Mutating a nanobody against a HEPN domain-containing protein

The target is a HEPN domain-containing protein from Neisseria: MIDPKDFVDSAKTMIGENEIGNRNAVSRMYYGVYHTGLQFAFNCLGFTYTSGYSMHKQLIDFFKQQNRRDLKVIGRQMEKLRNARNEADYTLETYVSPEDAKLDLRMAFQTISQIQQLQERP

The starting nanobody, numbered sequentially along its chain: QGQLVESGGGLVQPGGSLRLSCADAGSLIGKSVVAWYRQAPGKERELVARILLNGNTNYADFVKGRFTISRDNAKSTLYLQMNSLKPEDTAMYYCARLLLSWDIVTTYWGQGTRVTVSA

This is the structural model for those sequences.
Amino acid sequence: MIDPKDFVDSAKTMIGENEIGNRNAVSRMYYGVYHTGLQFAFNCLGFTYTSGYSMHKQLIDFFKQQNRRDLKVIGRQMEKLRNARNEADYTLETYVSPEDAKLDLRMAFQTISQIQQLQERP
Amino acid sequence: QGQLVESGGGLVQPGGSLRLSCADAGSLIGKSVVAWYRQAPGKERELVARILLNGNTNYADFVKGRFTISRDNAKSTLYLQMNSLKPEDTAMYYCARLLLSWDIVTTYWGQGTRVTVSA
């Protein structure tokens, strides 16, 4: 059995080997953050989604539209990480540096930590 | 994985009350999003009320304060207290557990209990 955070932990080991490693790390860390956020939103916040539309966009918009600053911050962080993943996956001509991947990794761990703290509070 | 068994349905006059219960032999009521749904003849199944994993509750608009969802985690039992019942509340009532596995929601249904509100 694995946890979405395990993908972020695995991503940490990929950074710095080569550019493909940096790109794969950014992709895997976002996947981990996305599913961590999805589980929290569904189980604790009542999130539901409409078929036929991007689930990623719906989830991020759900967080950004919450009437709580801590949830809005999570939504903005998830959006930044999704944009980094889109660049890493689809923009072949740019360079994805290990330094940028490390910054994204810090944000990914921070986002998961913020969600975990909210899950621990009634 | 554990069977949900509803009870407490029956025939009741308008304005009356019923308490529905749902027992879960798998003891998962406290570890899942849980809900009551209903289905009237010729209509689609609709959410009545749910309890989120953190204990927060949501109610359908038609409830208008008449129903209360609750759970007893020690007994692994979900409840629906229904007051001020109306003929339009006549339906099969279903207990449900909703599990998210990655991005797929799986719903585990009970067999249902019938509620009839008639003069």
């Amino acid at each position: 059995m694995i946890d979405p955070k395990d993908f972020v932990d695995s991503a940490k080991t990929m950074i710095g080997e080569n550019e493909i490693g940096n790109r794969n790390a950014v992709s895997r860390m976002y996947y981990g953050v996305y599913h961590t956020g999805l589980q929290f939103a569904f189980n604790c916040l009542g999130f539901t989604y409409t078929s036929g539309y991007s689930m990623h966009k719906q989830l991020i918009d759900f967080f950004k539209q919450q009437n709580r600053r801590d949830l809005k911050v999570i939504g903005r962080q998830m959006e930044k990480l999704r944009n980094a993943r889109n660049e890493a996956d689809y923009t072949l001509e740019t360079y994805v540096s290990p330094e940028d991947a490390k910054l994204d990794l810090r944000m990914a761990f921070q986002t998961i930590s913020q969600i975990q703290q909210l899950q621990e509070r009634p | 994985q554990g069977q949900l068994v509803e009870s407490g349905g029956g025939l009741v006059q308008p304005g009356g009350s019923l308490r529905l219960s749902c027992a879960d032999a798998g003891s998962l009521i406290g570890k899942s999003v849980v809900a009551w749904y209903r289905q009237a003849p010729g209509k689609e199944r609709e959410l009545v009320a749910r309890i989120l994993l953190n204990g927060n509750t949501n109610y359908a608009d038609f409830v208008k304060g008449r129903f209360t969802i609750s759970r007893d985690n020690a007994k692994s039992t979900l409840y629906l207290q229904m007051n001020s019942l109306k003929p339009e509340d006549t339906a099969m009532y279903y207990c449900a557990r909703l599990l998210l596995s990655w991005d797929i929601v799986t719903t585990y249904w009970g067999q249902g209990t019938r509620v009839t509100v008639s003069a």

Every structure and binding outcome here is a computed prediction, not a measurement.

1. The combination V33I, N54D and W102Y is predicted to be strongly unfavorable for binding. In the starting nanobody, Val33 of CDR1 rests on target Phe42 and Asn43, Asn54 of CDR2 hydrogen-bonds to the backbone of target Cys44, and Trp102 of CDR3 covers target Ile2, Pro4, Phe7, Tyr31 and His35. Aspartate lacks asparagine's amide donor, which could cost that bond, but the variant has no reliable pose to confirm this.

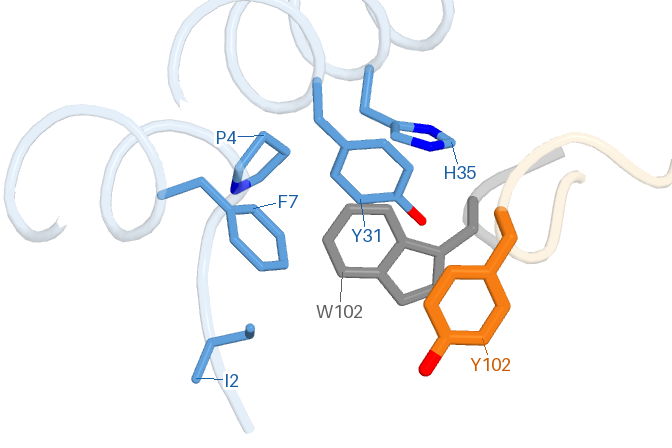
W102Y is shown with the old side chain in gray, the new one in orange, and target Ile2, Pro4, Phe7, Tyr31 and His35 in blue. Each close-up shows one of several predicted models, with close polar atoms joined by dashes; the text follows the consensus of the predictions, so the two can differ.

2. Together, R50W, N56L and D103L seem to hurt predicted binding badly. The binder's Arg50, in CDR2, originally hydrogen-bonds to the backbone of target Gly46, while its Asn56 grazes target Cys44 and its Asp103, in CDR3, lies against target His35. All three polar side chains become hydrophobic, which may suit these sites poorly, though the new contacts are uncertain.

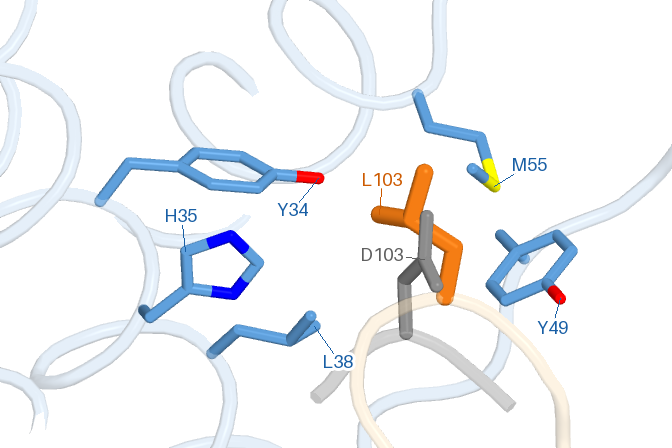
D103L is shown with target Tyr34, His35, Leu38, Tyr49 and Met55.

3. Relative to the running best, still the starting design, the W102Y and D103L variant is expected to bind far worse. Both original residues touch target His35, and their replacements cannot be placed reliably. These mutations lose even without their earlier companions, but either or both could be responsible.

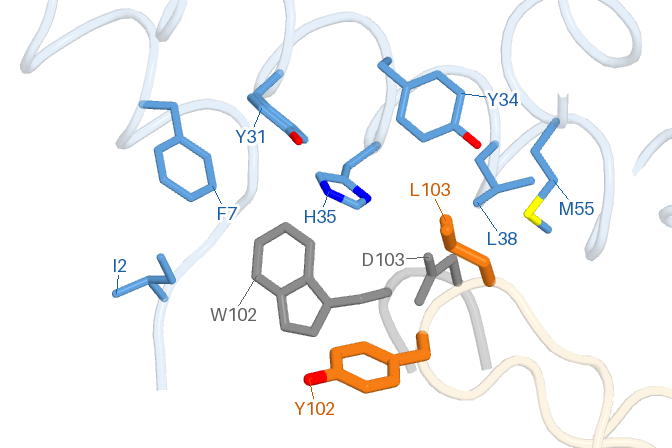
W102Y and D103L appear among target residues including Phe7, Tyr31, Tyr34 and His35.

4. For the V33Y and N54M variant, the computed result is a loss of binding relative to the running best. Tyrosine puts a large ring where the binder's compact Val33 meets target Phe42 and Asn43, and methionine cannot reproduce an amide's hydrogen bond to target Cys44. Crowding and a missing bond are both plausible, but the modeled pose is too uncertain to decide.

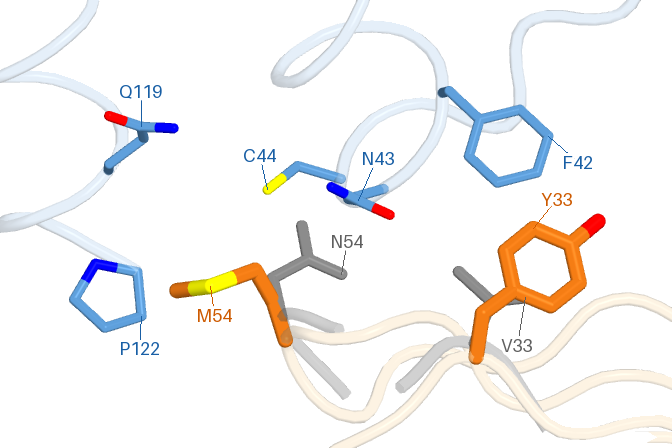
N54M and V33Y are shown with target residues including Phe42, Asn43 and Cys44.

5. Predicted binding after R50V and L100P is sharply reduced. The binder's Leu100, in CDR3, normally nestles against Leu38, Gln39 and Phe42 on a target helix. Proline offers less reach and constrains the loop, while valine cannot replace arginine's hydrogen bond to target Gly46. Either could matter, and the variant yields no dependable pose.

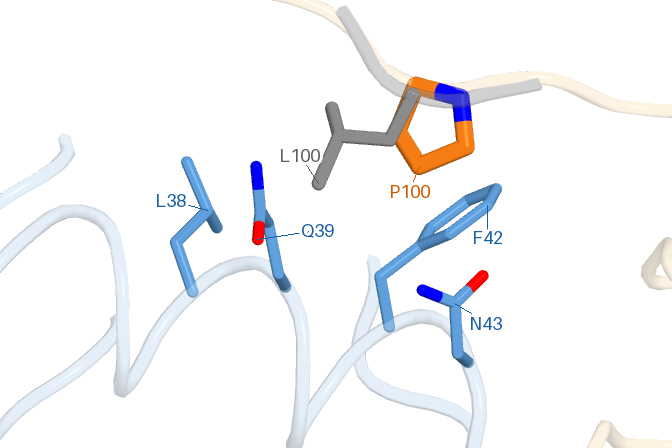
L100P is overlaid on the earlier design's pose, beside target Leu38, Gln39, Phe42 and Asn43.

6. The set R50W, L99Y and D103Y is modeled as unfavorable for binding. The binder's Trp50 lies against target Gly46 and Thr48 but lacks arginine's hydrogen bond. In CDR3, Tyr99 loses leucine's faint touch on target Phe42, and Tyr103 meets target Met55 instead of His35. The added aromatic surface apparently does not repay what is given up.

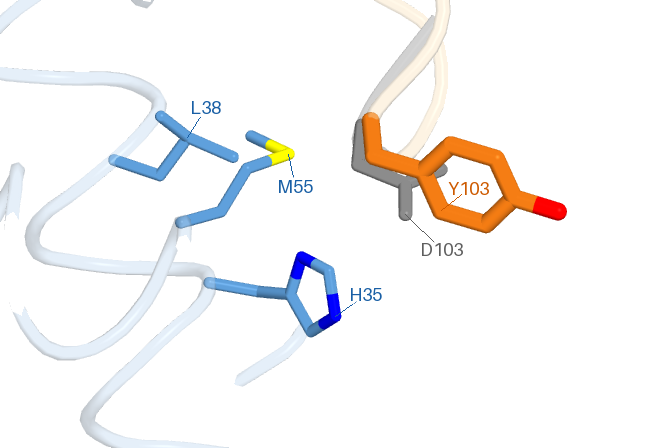
D103Y is shown with target His35, Leu38 and Met55.

7. Pairing R50F with L52Y seems to hurt computed binding severely. The binder's Leu52, in CDR2, fits against target Cys44, Leu45 and Gly46, where a helix gives way to a loop, and its Arg50 also contacts that glycine. Two rigid rings may be too bulky for this corner, although their placement is unresolved.

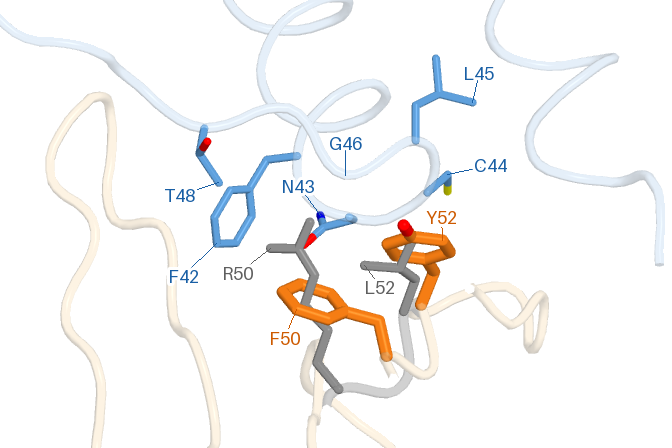
L52Y and R50F appear with target residues including Cys44, Leu45, Gly46 and Thr48.

8. Relative to the running best, the L28G and W102G variant is predicted to bind better. Binder position 28, in CDR1, has no stable target contact before or after. Gly102 gives up tryptophan's broad patch and only brushes target His35 and Leu38, so the contacts do not explain the gain. Glycine's flexibility might let either loop settle more comfortably. Both mutations carry forward into the new running best.

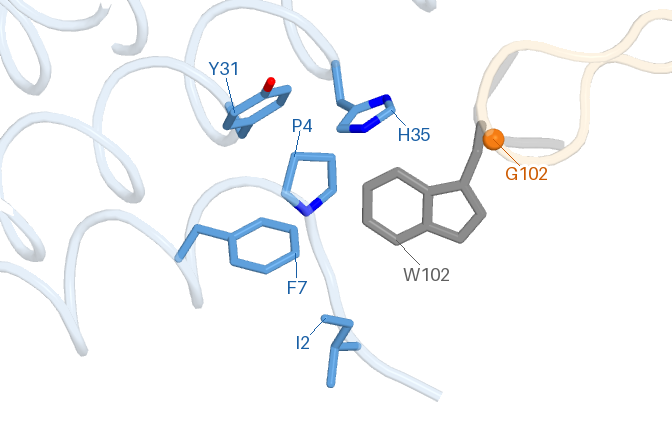
W102G is shown with target Ile2, Pro4, Phe7, Tyr31 and His35.

9. For L52Q with L100N, the result is a large predicted loss of binding. In the running best, Leu52 contacts target Leu45 and Gly46, and Leu100 contacts target Leu38, Gln39 and Phe42. Polar amides are costly to bury against such largely nonpolar surfaces. That is a likely reason, though no trustworthy pose supports it.

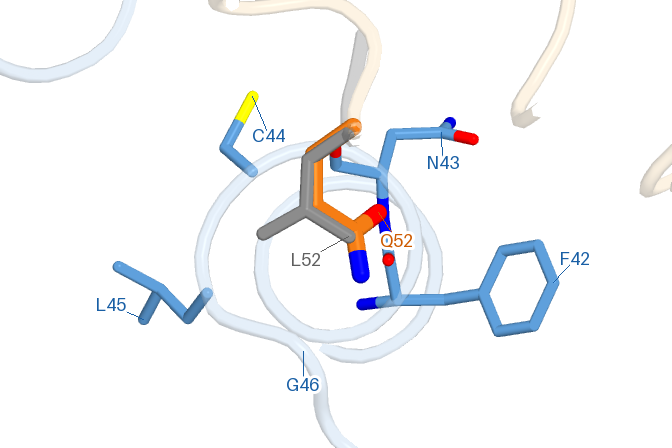
L52Q is overlaid on the earlier design's pose, beside target Phe42 through Gly46.

10. Modeled binding after L52V and G102L is greatly reduced. Valine shortens the binder side chain that reaches target Leu45 and Gly46, while leucine adds bulk and restricts the backbone where glycine skims target His35 and Leu38. With the new contacts undetermined, the two effects cannot be separated.

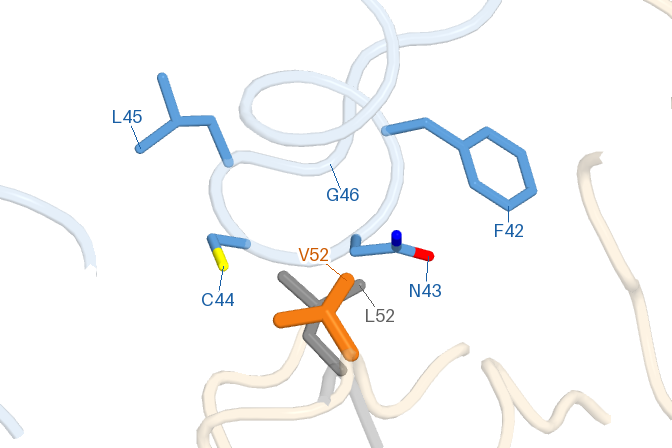
L52V is shown with target Phe42 through Gly46.

11. The pair N54L and L98W is predicted to be highly unfavorable for binding. Leucine removes the binder amide at the hydrogen bond to target Cys44. In CDR3, Leu98 only grazes target Phe42 in the running best, but a light contact need not mean there is room for tryptophan. The variant cannot be positioned reliably, so crowding remains a guess.

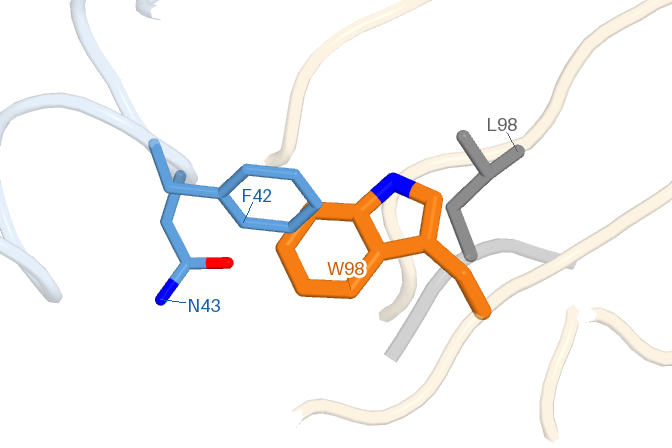
L98W is overlaid on the earlier design's pose, beside target Phe42 and Asn43.

12. Together, N58Q and V105I seem to help predicted binding. In CDR2, Asn58 has no lasting contact, whereas the longer Gln58 hydrogen-bonds to the backbone of target Leu45. In CDR3, Ile105 keeps valine's contact with target Phe42, adds Thr48 and Tyr49, and bonds to Tyr49 through its own backbone. Elsewhere, the binder's Leu98 settles onto target Phe42 and its Asp103 onto target Tyr34, while its Asn54 loses the bond to target Cys44. Each mutation adds one carbon, and the extra reach plausibly engages the target loop. Both are kept.

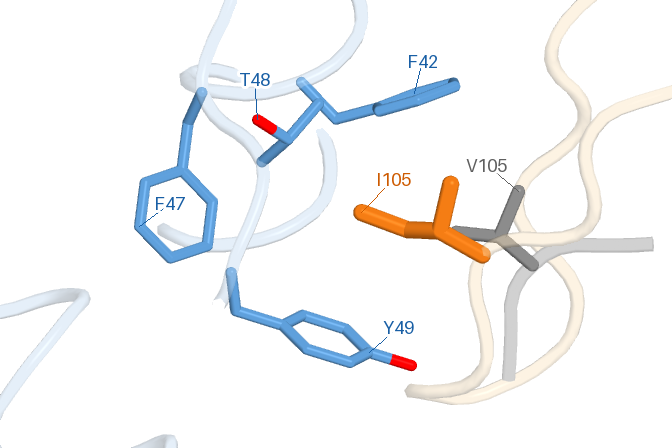
V105I is shown with target Phe42, Phe47, Thr48 and Tyr49.

13. Relative to the running best, the R50N, L53K and L99R variant is expected to bind better. The binder's Asn50 loses arginine's bond to target Gly46 and scarcely reaches it. In CDR2, Lys53 keeps leucine's contact and backbone-to-backbone hydrogen bond with target Asn43. The binder's Arg99, like leucine, just brushes target Phe42, and its Ile105 slips off target Thr48. These contacts do not account for the gain, which might come from replacing exposed leucines with charged residues. All three mutations carry forward.

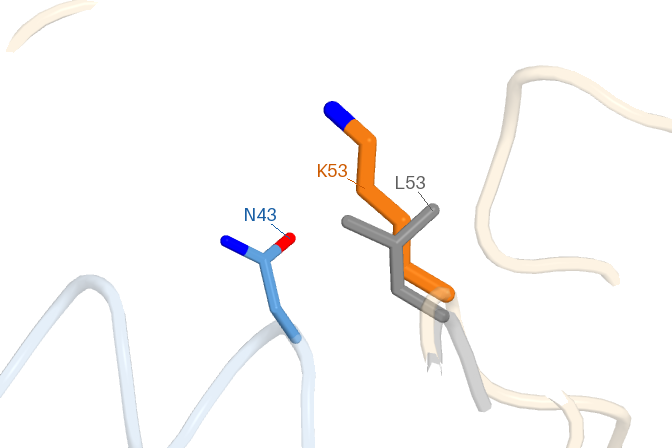
L53K is shown with target Asn43.

14. For the Q58F and T106Y variant, the computed result is a loss of binding. The binder's Phe58 leans on target Leu45 instead of hydrogen-bonding to its backbone. CDR3 position 106 makes no stable contact either way, though neighboring Ile105 regains target Thr48. The lost bond is the most visible explanation, but Q58F is not tested alone.

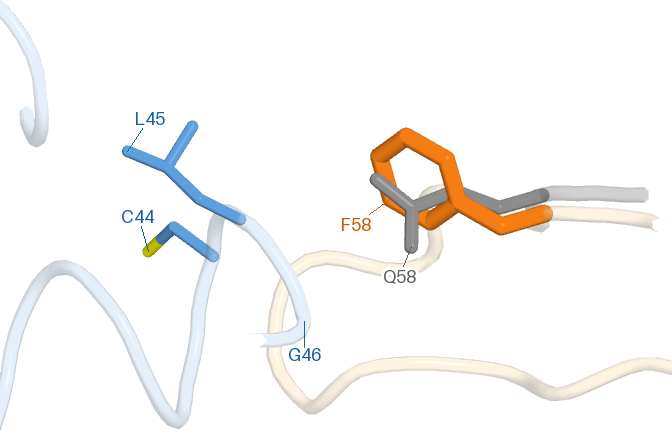
Q58F is shown with target Cys44, Leu45 and Gly46.

15. Predicted binding after L52I, L98I and R99D is much reduced. Each new residue touches the same target residues as its predecessor, and the shifts occur elsewhere. The backbone bond to target Asn43 passes from the binder's Lys53 to its Asn54, which leaves target Cys44. The binder's Ile105 loses target Phe42, while its Asp103 gains target His35. Isoleucine's branching near the backbone, or the charge reversal, may nudge both loops out of place.

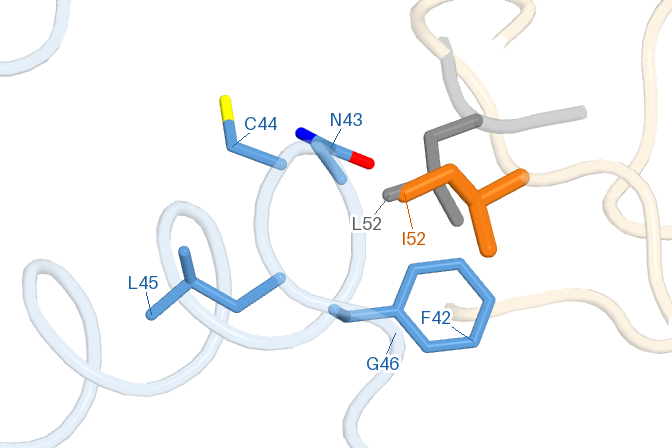
L52I is shown with target Phe42 through Gly46.

The overall best is variant 13, which carries L28G, R50N, L53K, N58Q, L99R, W102G and V105I. It is predicted to bind far better than the starting nanobody, and its interface is modeled with confidence.

Its sequence is: QGQLVESGGGLVQPGGSLRLSCADAGSGIGKSVVAWYRQAPGKERELVANILKNGNTQYADFVKGRFTISRDNAKSTLYLQMNSLKPEDTAMYYCARLRLSGDIITTYWGQGTRVTVSA

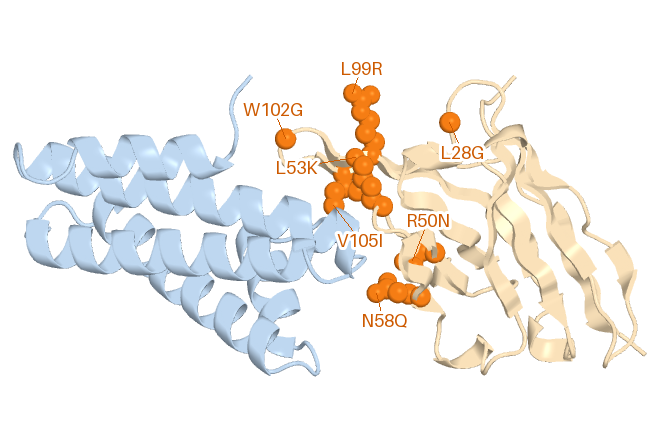
The final complex shows the target in pale blue and the binder in pale orange, with side chains that differ from the start as orange spheres.

The predictions favor a binder that surrounds target Phe42 with aliphatic side chains of moderate size: Val33, Leu98, Leu100 and Ile105. Leu100 also covers target Leu38 and Gln39, while Ile105 reaches target Phe47 and Tyr49 and forms a backbone hydrogen bond to the latter. Nearby, the binder's Asp103 rests on target Tyr34 and Met55, and glycine at binder position 102 appears sufficient.

At the end of the target helix, they favor Leu52 against target Cys44 through Gly46, Asn54 beside target Cys44, and hydrogen bonds to the target backbone, from the main chain of Lys53 to Asn43 and from Gln58 to Leu45. The bond from binder position 50 appears dispensable.

They disfavor variants that replace the binder's Leu52 or Leu100, put aromatic rings at its positions 33, 50, 58 or 98, or make its positions 54 or 103 hydrophobic. Because the mutations come in groups, these preferences are firmer for the combinations than for any single residue.